Q: What are we starting from? The target is the MmcQ protein from Oscillospiraceae: MTVKEQLFAYAADTYGVEPDYPFSTAPTYAVLRHLSNRKWFALVMDVPRVRLGLDGDSRVDILNIKCDPILSGSLRMEKGYFPAYHMNHEGWLTILLDGTVPVEDIIPLLDMSYELTLKMPKKRRKPKEDSGV

The binder is an antibody Fv, numbered sequentially along each chain: VH: QVQLQQSGPRLVRPSQTLSLTCAISGDSISSDKYAWSWIRQSPSRGLEWLGRTFTDLGDDNDYAVSVKSRITVNPDTSRNQFTLQLNSVTPEDTALYYCARRLLSRTGLDIWGQGTLVTVSS VL: QSALTQPASVSGSPGQSITISCTGTSSDVELYNYISWYQQHPDKAPKVLLYEVSKRASGVSSRFSGSKSGNTASLTISGLQAEDQADYHCSSDAPIGPSVFGGGTKLTVL

A model of the two together, with the target as the first chain:
């Protein structure tokens, strides 16, 4: 099983979540989202290695997850971790899924992303509605 | 039929905040099928994408590098609208501002607001 | 962000075919089908004509067609009509990343 397949199996078993594929122009791009609040907690994409600054022109699987900015900054100093691919937020991190990062190191980070996005307030937009009705 | 109706001031002074609103009718901002964008147009720069929101990504929006330090796009699910705030404007921010919709299952901005010409001047 | 390059203007006579080019990086054009095309008449918002390089939006005439070769996408308008006189824009719309627009092309119908 590939690292991607292992992570999808983990998500199904642990969170009860199957990947969905909302992008017809990138049909392999997968989203893992909470059943309860629909927030994305992971993106899995296959991208050319050169887009990550790596040697070669083959494609590689990557994982984007929500991550504490301090931890993200520390991890990006190690092999297999990158600034968030196509996401310009300081709160996301890219992880290489080619075996460079062991699956046992990825799973706690996936769990962290799941918890961070579950705690995001979905419905608290403003104080009590002031429509005057 | 889906429509995007823009509102906001037409004149803003330098150093102030530009605020625009895009109201959505005929569809829901809470739909997981769309992204919602702001674009501006000027004679010198043409069309320029500023940023977008995904309802399902929450506060983690994507913004153009040129404005990233000054821009915020906020969805408002209770009013079925989204807003643009651009801080610390200069005359170079004078442009025709559009909101637009993108269907996630394809490329292209398929529905546009009418545009709001904003002049930044003393 | 990379820019997309379009000619500033093109012209043609009624009934002719014309082509507008849009050149970018391999990521913007060659490797993916991210190119869309818009028509914009004076004082109007842009209207999408084509998406995913060659697919026509609903209600768009088959006179409008799109293709790409290498890092260049092309919009072709056949059977040119007076009402085709407008500005034409290309964009590259990655699924997640930023959208990038070309500088626009003014089409004059002679």
């Amino acid at each position: 099983m590939t690292v991607k397949e292992q992570l999808f199996a983990y998500a199904a078993d642990t969170y009860g979540v199957e990947p969905d594929y909302p992008f017809s122009t990138a049909p392999t791009y997968a989203v893992l989202r909470h059943l309860s609040n629909r927030k994305w907690f992971a993106l899995v994409m296959d991208v050319p290695r050169v887009r990550l600054g790596l040697d070669g022109d083959s494609r590689v699987d990557i994982l984007n997850i929500k991550c504490d900015p301090i931890l993200s900054g520390s991890l990006r100093m190690e092999k297999g971790y990158f600034p968030a691919y196509h996401m310009n937020h300081e709160g996301w991190l890219t992880i290489l899924l080619d075996g460079t990062v062991p699956v046992e190191d990825i799973i706690p980070l996936l769990d962290m992303s799941y918890e961070l996005t579950l705690k995001m307030p979905k419905k608290r937009r403003k104080p009590k509605e002031d429509s005057g009705v | 039929q889906v429509q995007l109706q823009q509102s906001g001031p037409r004149l803003v002074r330098p150093s102030q905040t530009l605020s625009l609103t895009c109201a959505i009718s005929g569809d829901s901002i809470s739909s997981d099928k769309y992204a919602w964008s702001w674009i501006r147009q000027s004679p010198s720069r043409g069309l320029e994408w500023l940023g977008r929101t995904f309802t399902d990504l929450g506060d983690d929006n994507d913004y153009a590098v040129s404005v990233k330090s000054r821009i915020t796009v906020n969805p408002d699910t209770s009013r079925n609208q989204f807003t643009l705030q651009l801080n610390s404007v200069t005359p170079e921010d004078t442009a025709l501002y559009y909101c637009a919709r993108r269907l996630l299952s394809r490329t292209g901005l398929d529905i546009w607001g009418q545009g709001t010409l904003v002049t930044v001047s003393s | 962000q990379s820019a997309l390059t379009q000619p500033a203007s093109v012209s043609g006579s009624p009934g002719q075919s014309i082509t507008i080019s849009c050149t970018g990086t391999s990521s913007d054009v060659e490797l993916y089908n991210y190119i869309s095309w818009y028509q914009q008449h004076p004082d109007k918002a842009p209207k999408v004509l084509l998406y995913e390089v060659s697919k026509r939006a609903s209600g768009v005439s088959s006179r409008f067609s799109g293709s790409k070769s290498g890092n260049t996408a092309s919009l072709t308008i056949s059977g040119l009509q007076a009402e085709d006189q407008a500005d034409y824009h290309c964009s590259s719309d990655a699924p997640i990343g930023p959208s990038v627009f070309g500088g626009g092309t003014k089409l004059t119908v002679l």

A: The site on MmcQ includes a loop from Pro22 to Ala26, hydrophobic residues such as Trp40, Met87 and Trp92, and basic ones such as Arg33, Arg38, Arg51 and Lys66. All structures and binding outcomes here are computed predictions, not measurements. Each variant is compared with the template, the best design so far.

Q: What does VL P95V do?

A: Pro95 in CDR-L3 rests against target Phe23. With valine, predicted affinity decreases. The variant has no reliable modelled pose, but proline's rigid ring may help shape this loop.

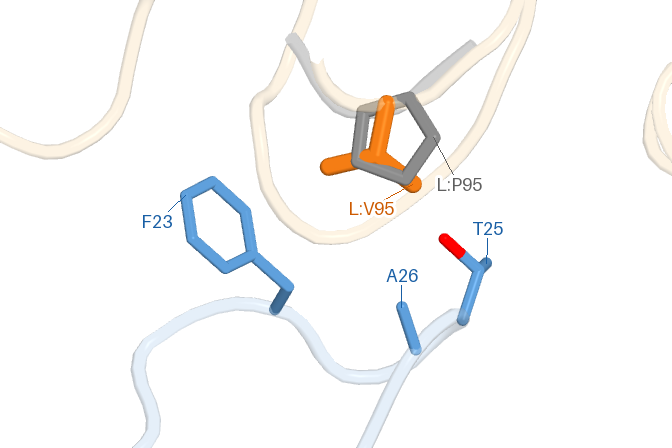
VL P95V near target Phe23, Thr25 and Ala26, with the old side chain gray, the new one orange and target residues blue. Each close-up shows one of several predicted models, with close polar atoms joined by dashes; the discussion ignores those that don't recur across predictions.

Q: And VL E52N?

A: Glu52 in CDR-L2 lies against target Thr25. The substitution is predicted to weaken binding. Asparagine's contacts are uncertain; its shorter reach or missing charge could matter.

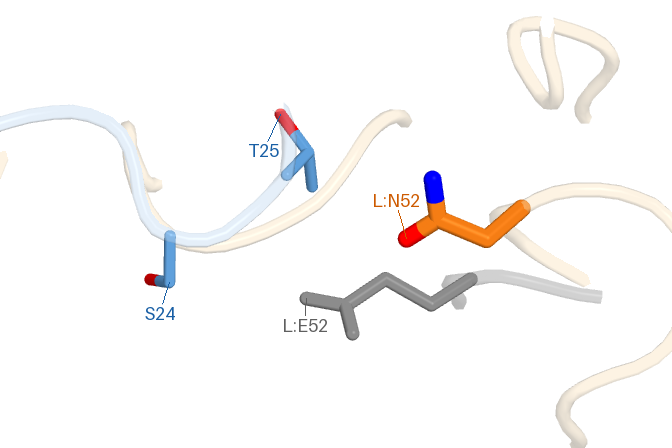
VL E52N beside target Ser24 and Thr25.

Q: What about VH R106K with VL I96H?

A: Arg106 in CDR-H3 grazes target Ser24 and Thr25, while Ile96 in CDR-L3 nestles among target Phe23, Trp40, Leu43 and His86. Predicted affinity is much lower, and no dependable pose emerges. A polar histidine may suit those largely hydrophobic surroundings poorly, though neither substitution is tested alone.

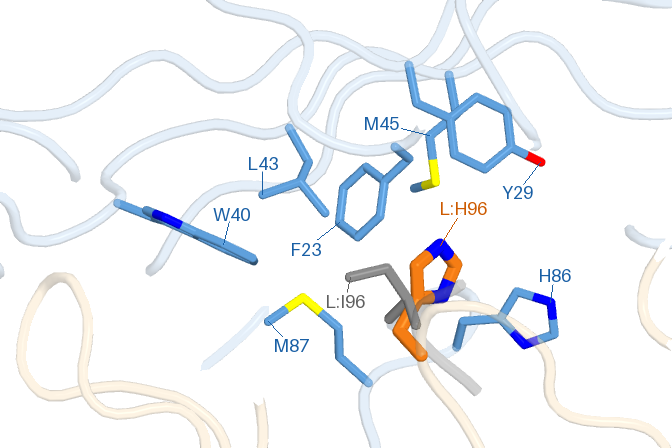
VL I96H, overlaid on the template's pose, among target Phe23, Trp40, Leu43 and His86.

Q: What happens with VH R106Y?

A: This replaces the same arginine at the edge of target Ser24 and Thr25. Predicted affinity is essentially unchanged. Tyrosine also only brushes them, suggesting that this side chain contributes little.

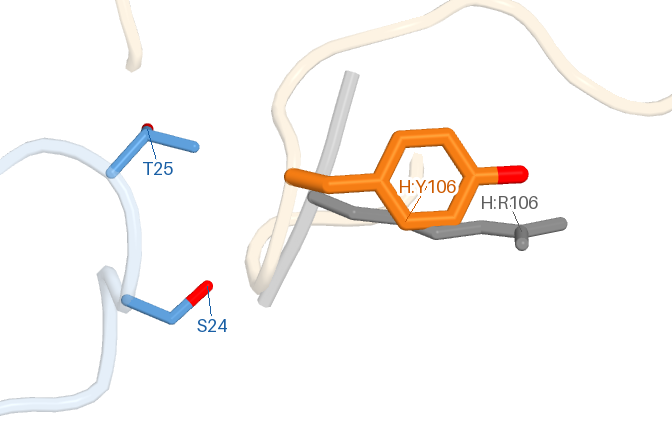
VH R106Y beside target Ser24 and Thr25.

Q: And next door, VH S105L?

A: Ser105 has a backbone-mediated hydrogen bond with target Ser24. Leucine is predicted to destabilize the complex. Its placement is uncertain, but a bulky hydrocarbon may fit badly at this polar contact.

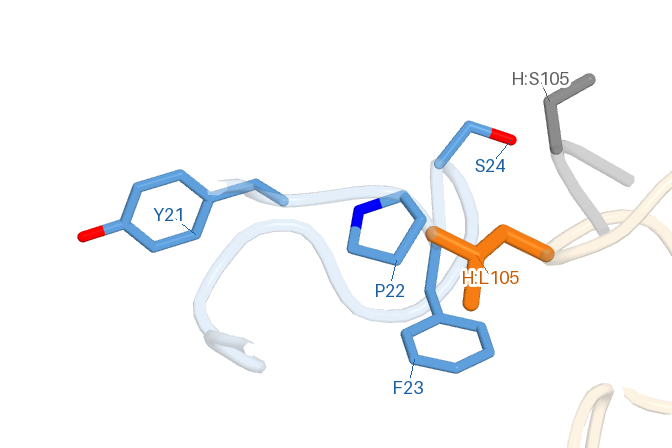
VH S105L, overlaid on the template's pose, near target Pro22, Phe23 and Ser24.

Q: How does VH D60N fare?

A: Asp60 in CDR-H2 forms a salt bridge with target Lys66, and both touches and hydrogen-bonds to target Trp92. The substitution is predicted to impair binding. There is no trustworthy pose, but asparagine is similar in size and neutral, which points to the lost charge.

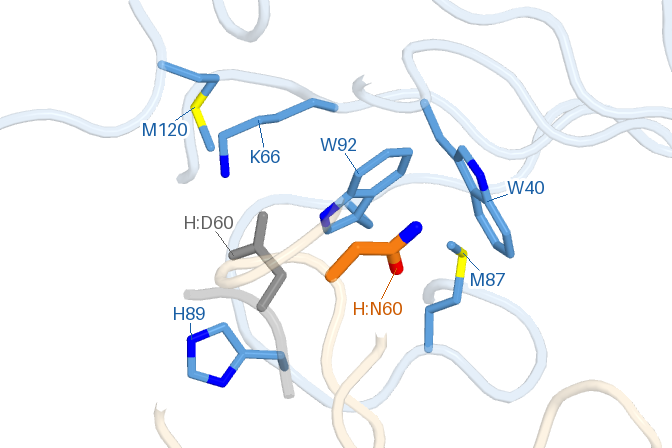
VH D60N near target Lys66, Met87 and Trp92.

Q: What about VH L104V?

A: Leu104 in CDR-H3 leans on target Phe23. Predicted affinity stays about the same, so the template keeps leucine. Valine still reaches Phe23, which may be enough. Elsewhere, VH Ser105 gains a hydrogen bond joining its backbone to that of target Ser24, while VH Thr55 loses its backbone hydrogen bond with target Lys39.

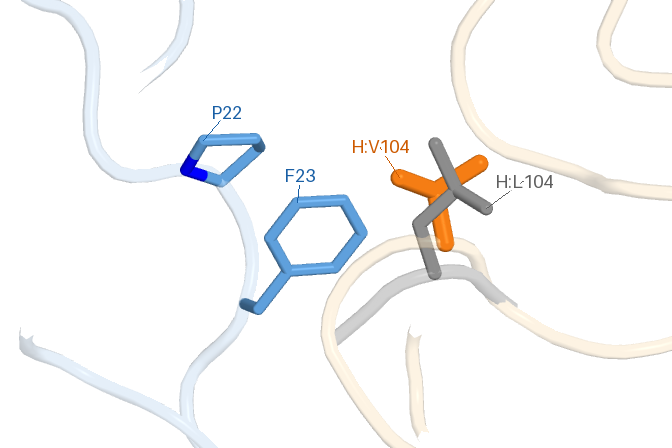
VH L104V beside target Pro22 and Phe23.

Q: And VH D56A together with VH S105D?

A: Asp56 in CDR-H2 forms salt bridges with target Arg33 and Arg38 and lies against target Trp40, their backbones hydrogen-bonded. Ser105 bonds with target Ser24. Predicted affinity increases, and this variant becomes the template.

Ala56 keeps the Trp40 contacts, and Asp105 keeps the Ser24 bond. VH Asp32 now pairs with target Arg33, VH Leu104 reaches target Trp40, and VL Ile96 meets target Met87. Asp32 may compensate for the lost salt bridges, but neither substitution can be credited alone.

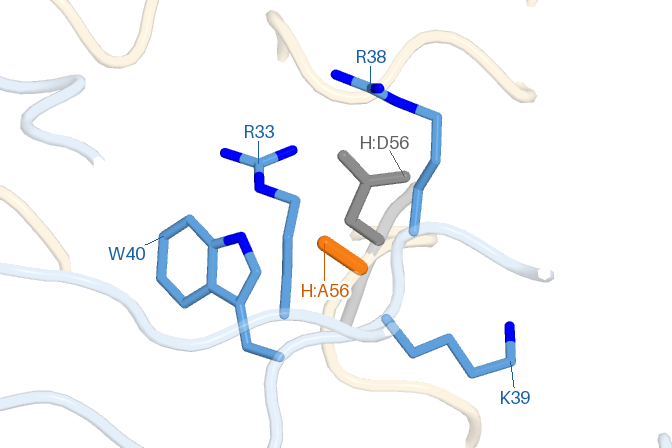
VH D56A near target Arg33, Arg38, Lys39 and Trp40.

Q: What does VH D32S do?

A: In this template, Asp32 in CDR-H1 forms salt bridges with target Arg33 and Arg38. Predicted affinity is lower with serine. It makes only marginal contact with Arg33, so these arginines probably need an acidic partner.

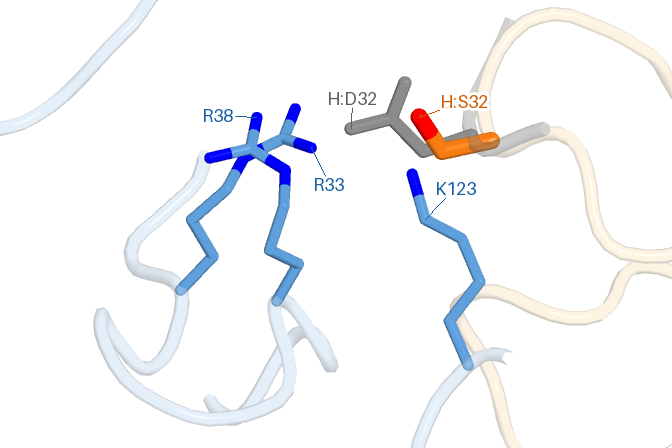
VH D32S near target Arg33 and Arg38.

Q: And VH F54M?

A: Phe54 in CDR-H2 sits against target Trp40. Methionine is predicted to stabilize the complex and is carried forward. It also touches Trp40. VH Asp105 gains backbone-to-backbone hydrogen bonds with target Ser24 and Thr25, and VL Ser27 gains a backbone hydrogen bond with target Arg51, although VL Pro95 loses contact with target Tyr29 in this model. The flexible side chain may let the Fv settle more favorably.

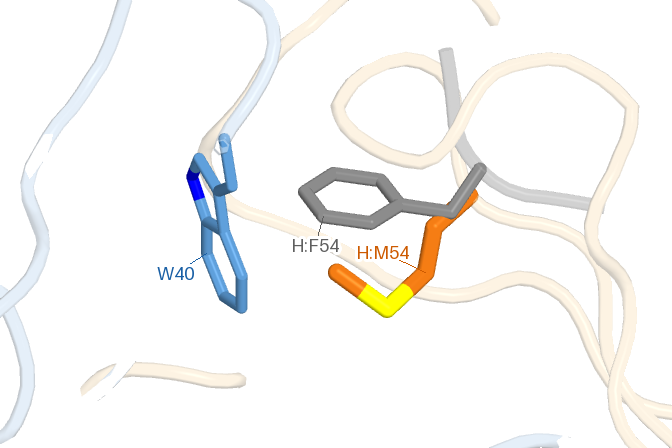
VH F54M beside target Trp40.

Q: How about VL Y32L?

A: Tyr32 in CDR-L1 contacts target Pro48, Arg51 and Arg59 and hydrogen-bonds to target Tyr85. The substitution is predicted to strengthen binding and joins the template. Leucine retains only the Pro48 and Arg51 contacts, and VL Ser27 loses a hydrogen bond to Arg51. The contacts do not explain the gain.

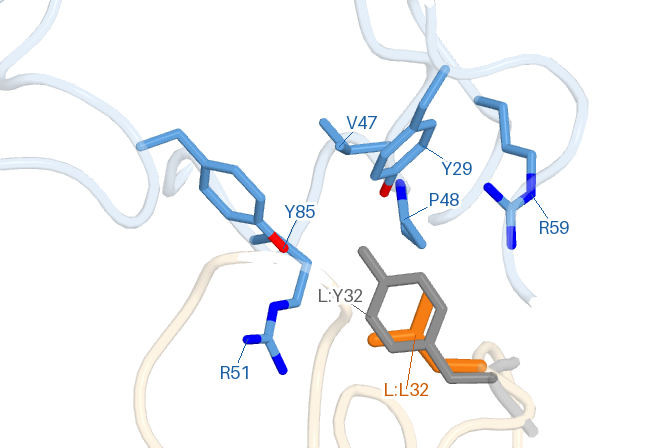
VL Y32L among target Pro48, Arg51, Arg59 and Tyr85.

Q: What about VH R106N with VL S27G?

A: Arg106 now just skims target Thr25. Ser27 in CDR-L1 rests on target Arg51 and still has its backbone hydrogen bond there. Predicted affinity decreases.

Asn106 remains peripheral, while Gly27 has no lasting target contact. VL Leu31 loses its hold on target Pro48, Asp57 and Arg59, although VL Glu30 picks up Pro48 and a salt bridge with Arg59. Glycine may loosen CDR-L1, but an effect of Asn106 cannot be excluded.

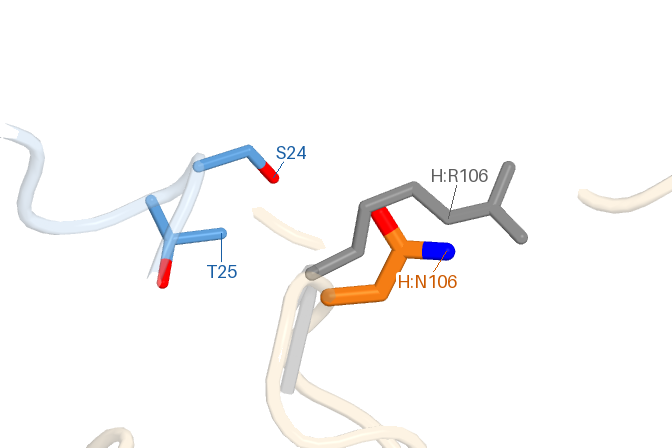
VH R106N beside target Ser24 and Thr25.

Q: And VH L57F with VH D105S?

A: Leu57 in CDR-H2 fits against target Trp40, Met87 and Trp92. Asp105 pairs its backbone with target Ser24 and Thr25 and makes further hydrogen bonds to Ser24. The pair is predicted to weaken binding.

Phe57 touches the same residues as leucine, and VL Ile96 gains contact with target Met87. Ser105 keeps the backbone pairing but bonds less extensively with Ser24. That loss, crowding by the larger ring, or both could be responsible.

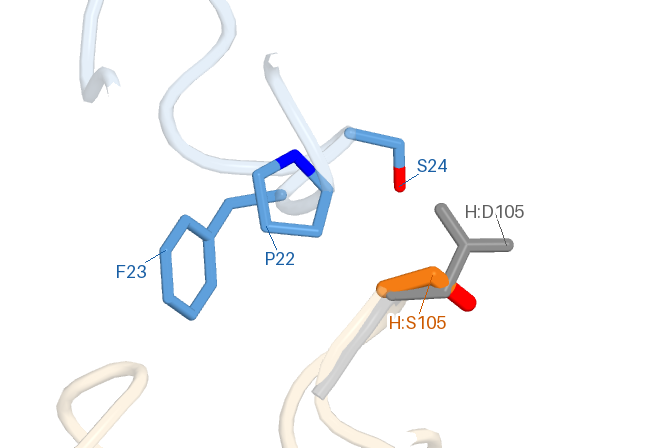
VH D105S near target Pro22, Phe23 and Ser24.

Q: What if VH D105S comes with VH D60L?

A: Asp105 holds target Ser24 and Thr25, while Asp60 engages target Lys66 and Trp92. This variant is predicted to impair binding severely.

Leu60 touches target Gly91 and Trp92 without the salt bridge or hydrogen bond. Ser105 loses the backbone pairing with Thr25 and some bonding to Ser24, though VL Glu52 gains a hydrogen bond to Thr25. A cost from losing Asp60's charge would agree with D60N, but both substitutions may contribute.

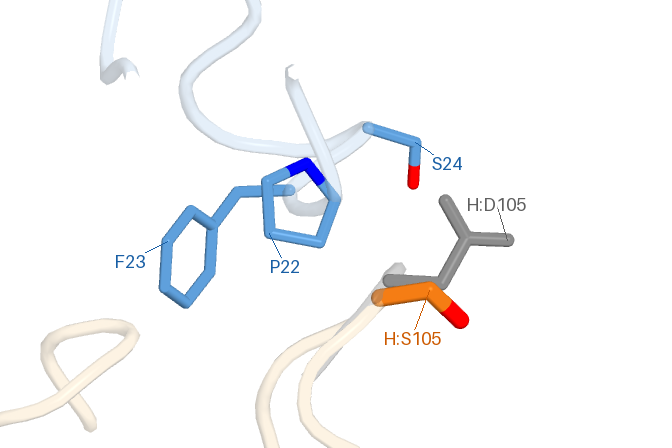
VH D105S beside target Pro22, Phe23 and Ser24.

Q: Which design ranks highest overall?

A: The one carrying VH F54M, D56A and S105D with VL Y32L. Its predicted affinity is much higher than the starting design's, and its interface is modelled with confidence: VH: QVQLQQSGPRLVRPSQTLSLTCAISGDSISSDKYAWSWIRQSPSRGLEWLGRTMTALGDDNDYAVSVKSRITVNPDTSRNQFTLQLNSVTPEDTALYYCARRLLDRTGLDIWGQGTLVTVSS VL: QSALTQPASVSGSPGQSITISCTGTSSDVELLNYISWYQQHPDKAPKVLLYEVSKRASGVSSRFSGSKSGNTASLTISGLQAEDQADYHCSSDAPIGPSVFGGGTKLTVL

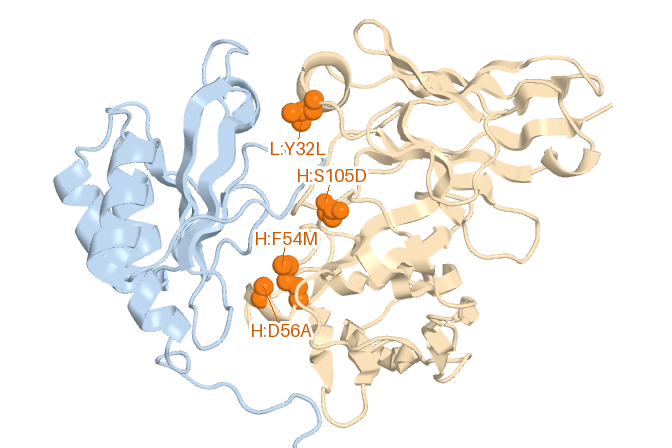
The final complex, with the target pale blue, the binder pale orange and side chains that differ from the start as orange spheres.

Q: So what does this target want from a binder?

A: The predictions favor acidic side chains at VH 32, facing target Arg33 and Arg38, and at VH 60, facing target Lys66 and Trp92. Around target Trp40 they favor nonaromatic hydrophobic residues: VH Met54, Ala56 and Leu57, plus VL Ile96. Target Phe23 is covered by VL Pro95 and by leucine or valine at VH 104, while target Ser24 and Thr25 are served by VH Asp105 and VL Glu52. Near target Arg51, VL Ser27 and Leu32 are preferred. The preferences at VH 56 and 57, at VL 27 and 96, and for aspartate at VH 105 rest on paired substitutions.

The predictions argue against neutralizing VH Asp32 or Asp60, placing leucine at VH 105, or making VL P95V or E52N. Less certainly, they disfavor histidine at VL 96, glycine at VL 27 and phenylalanine at VH 57.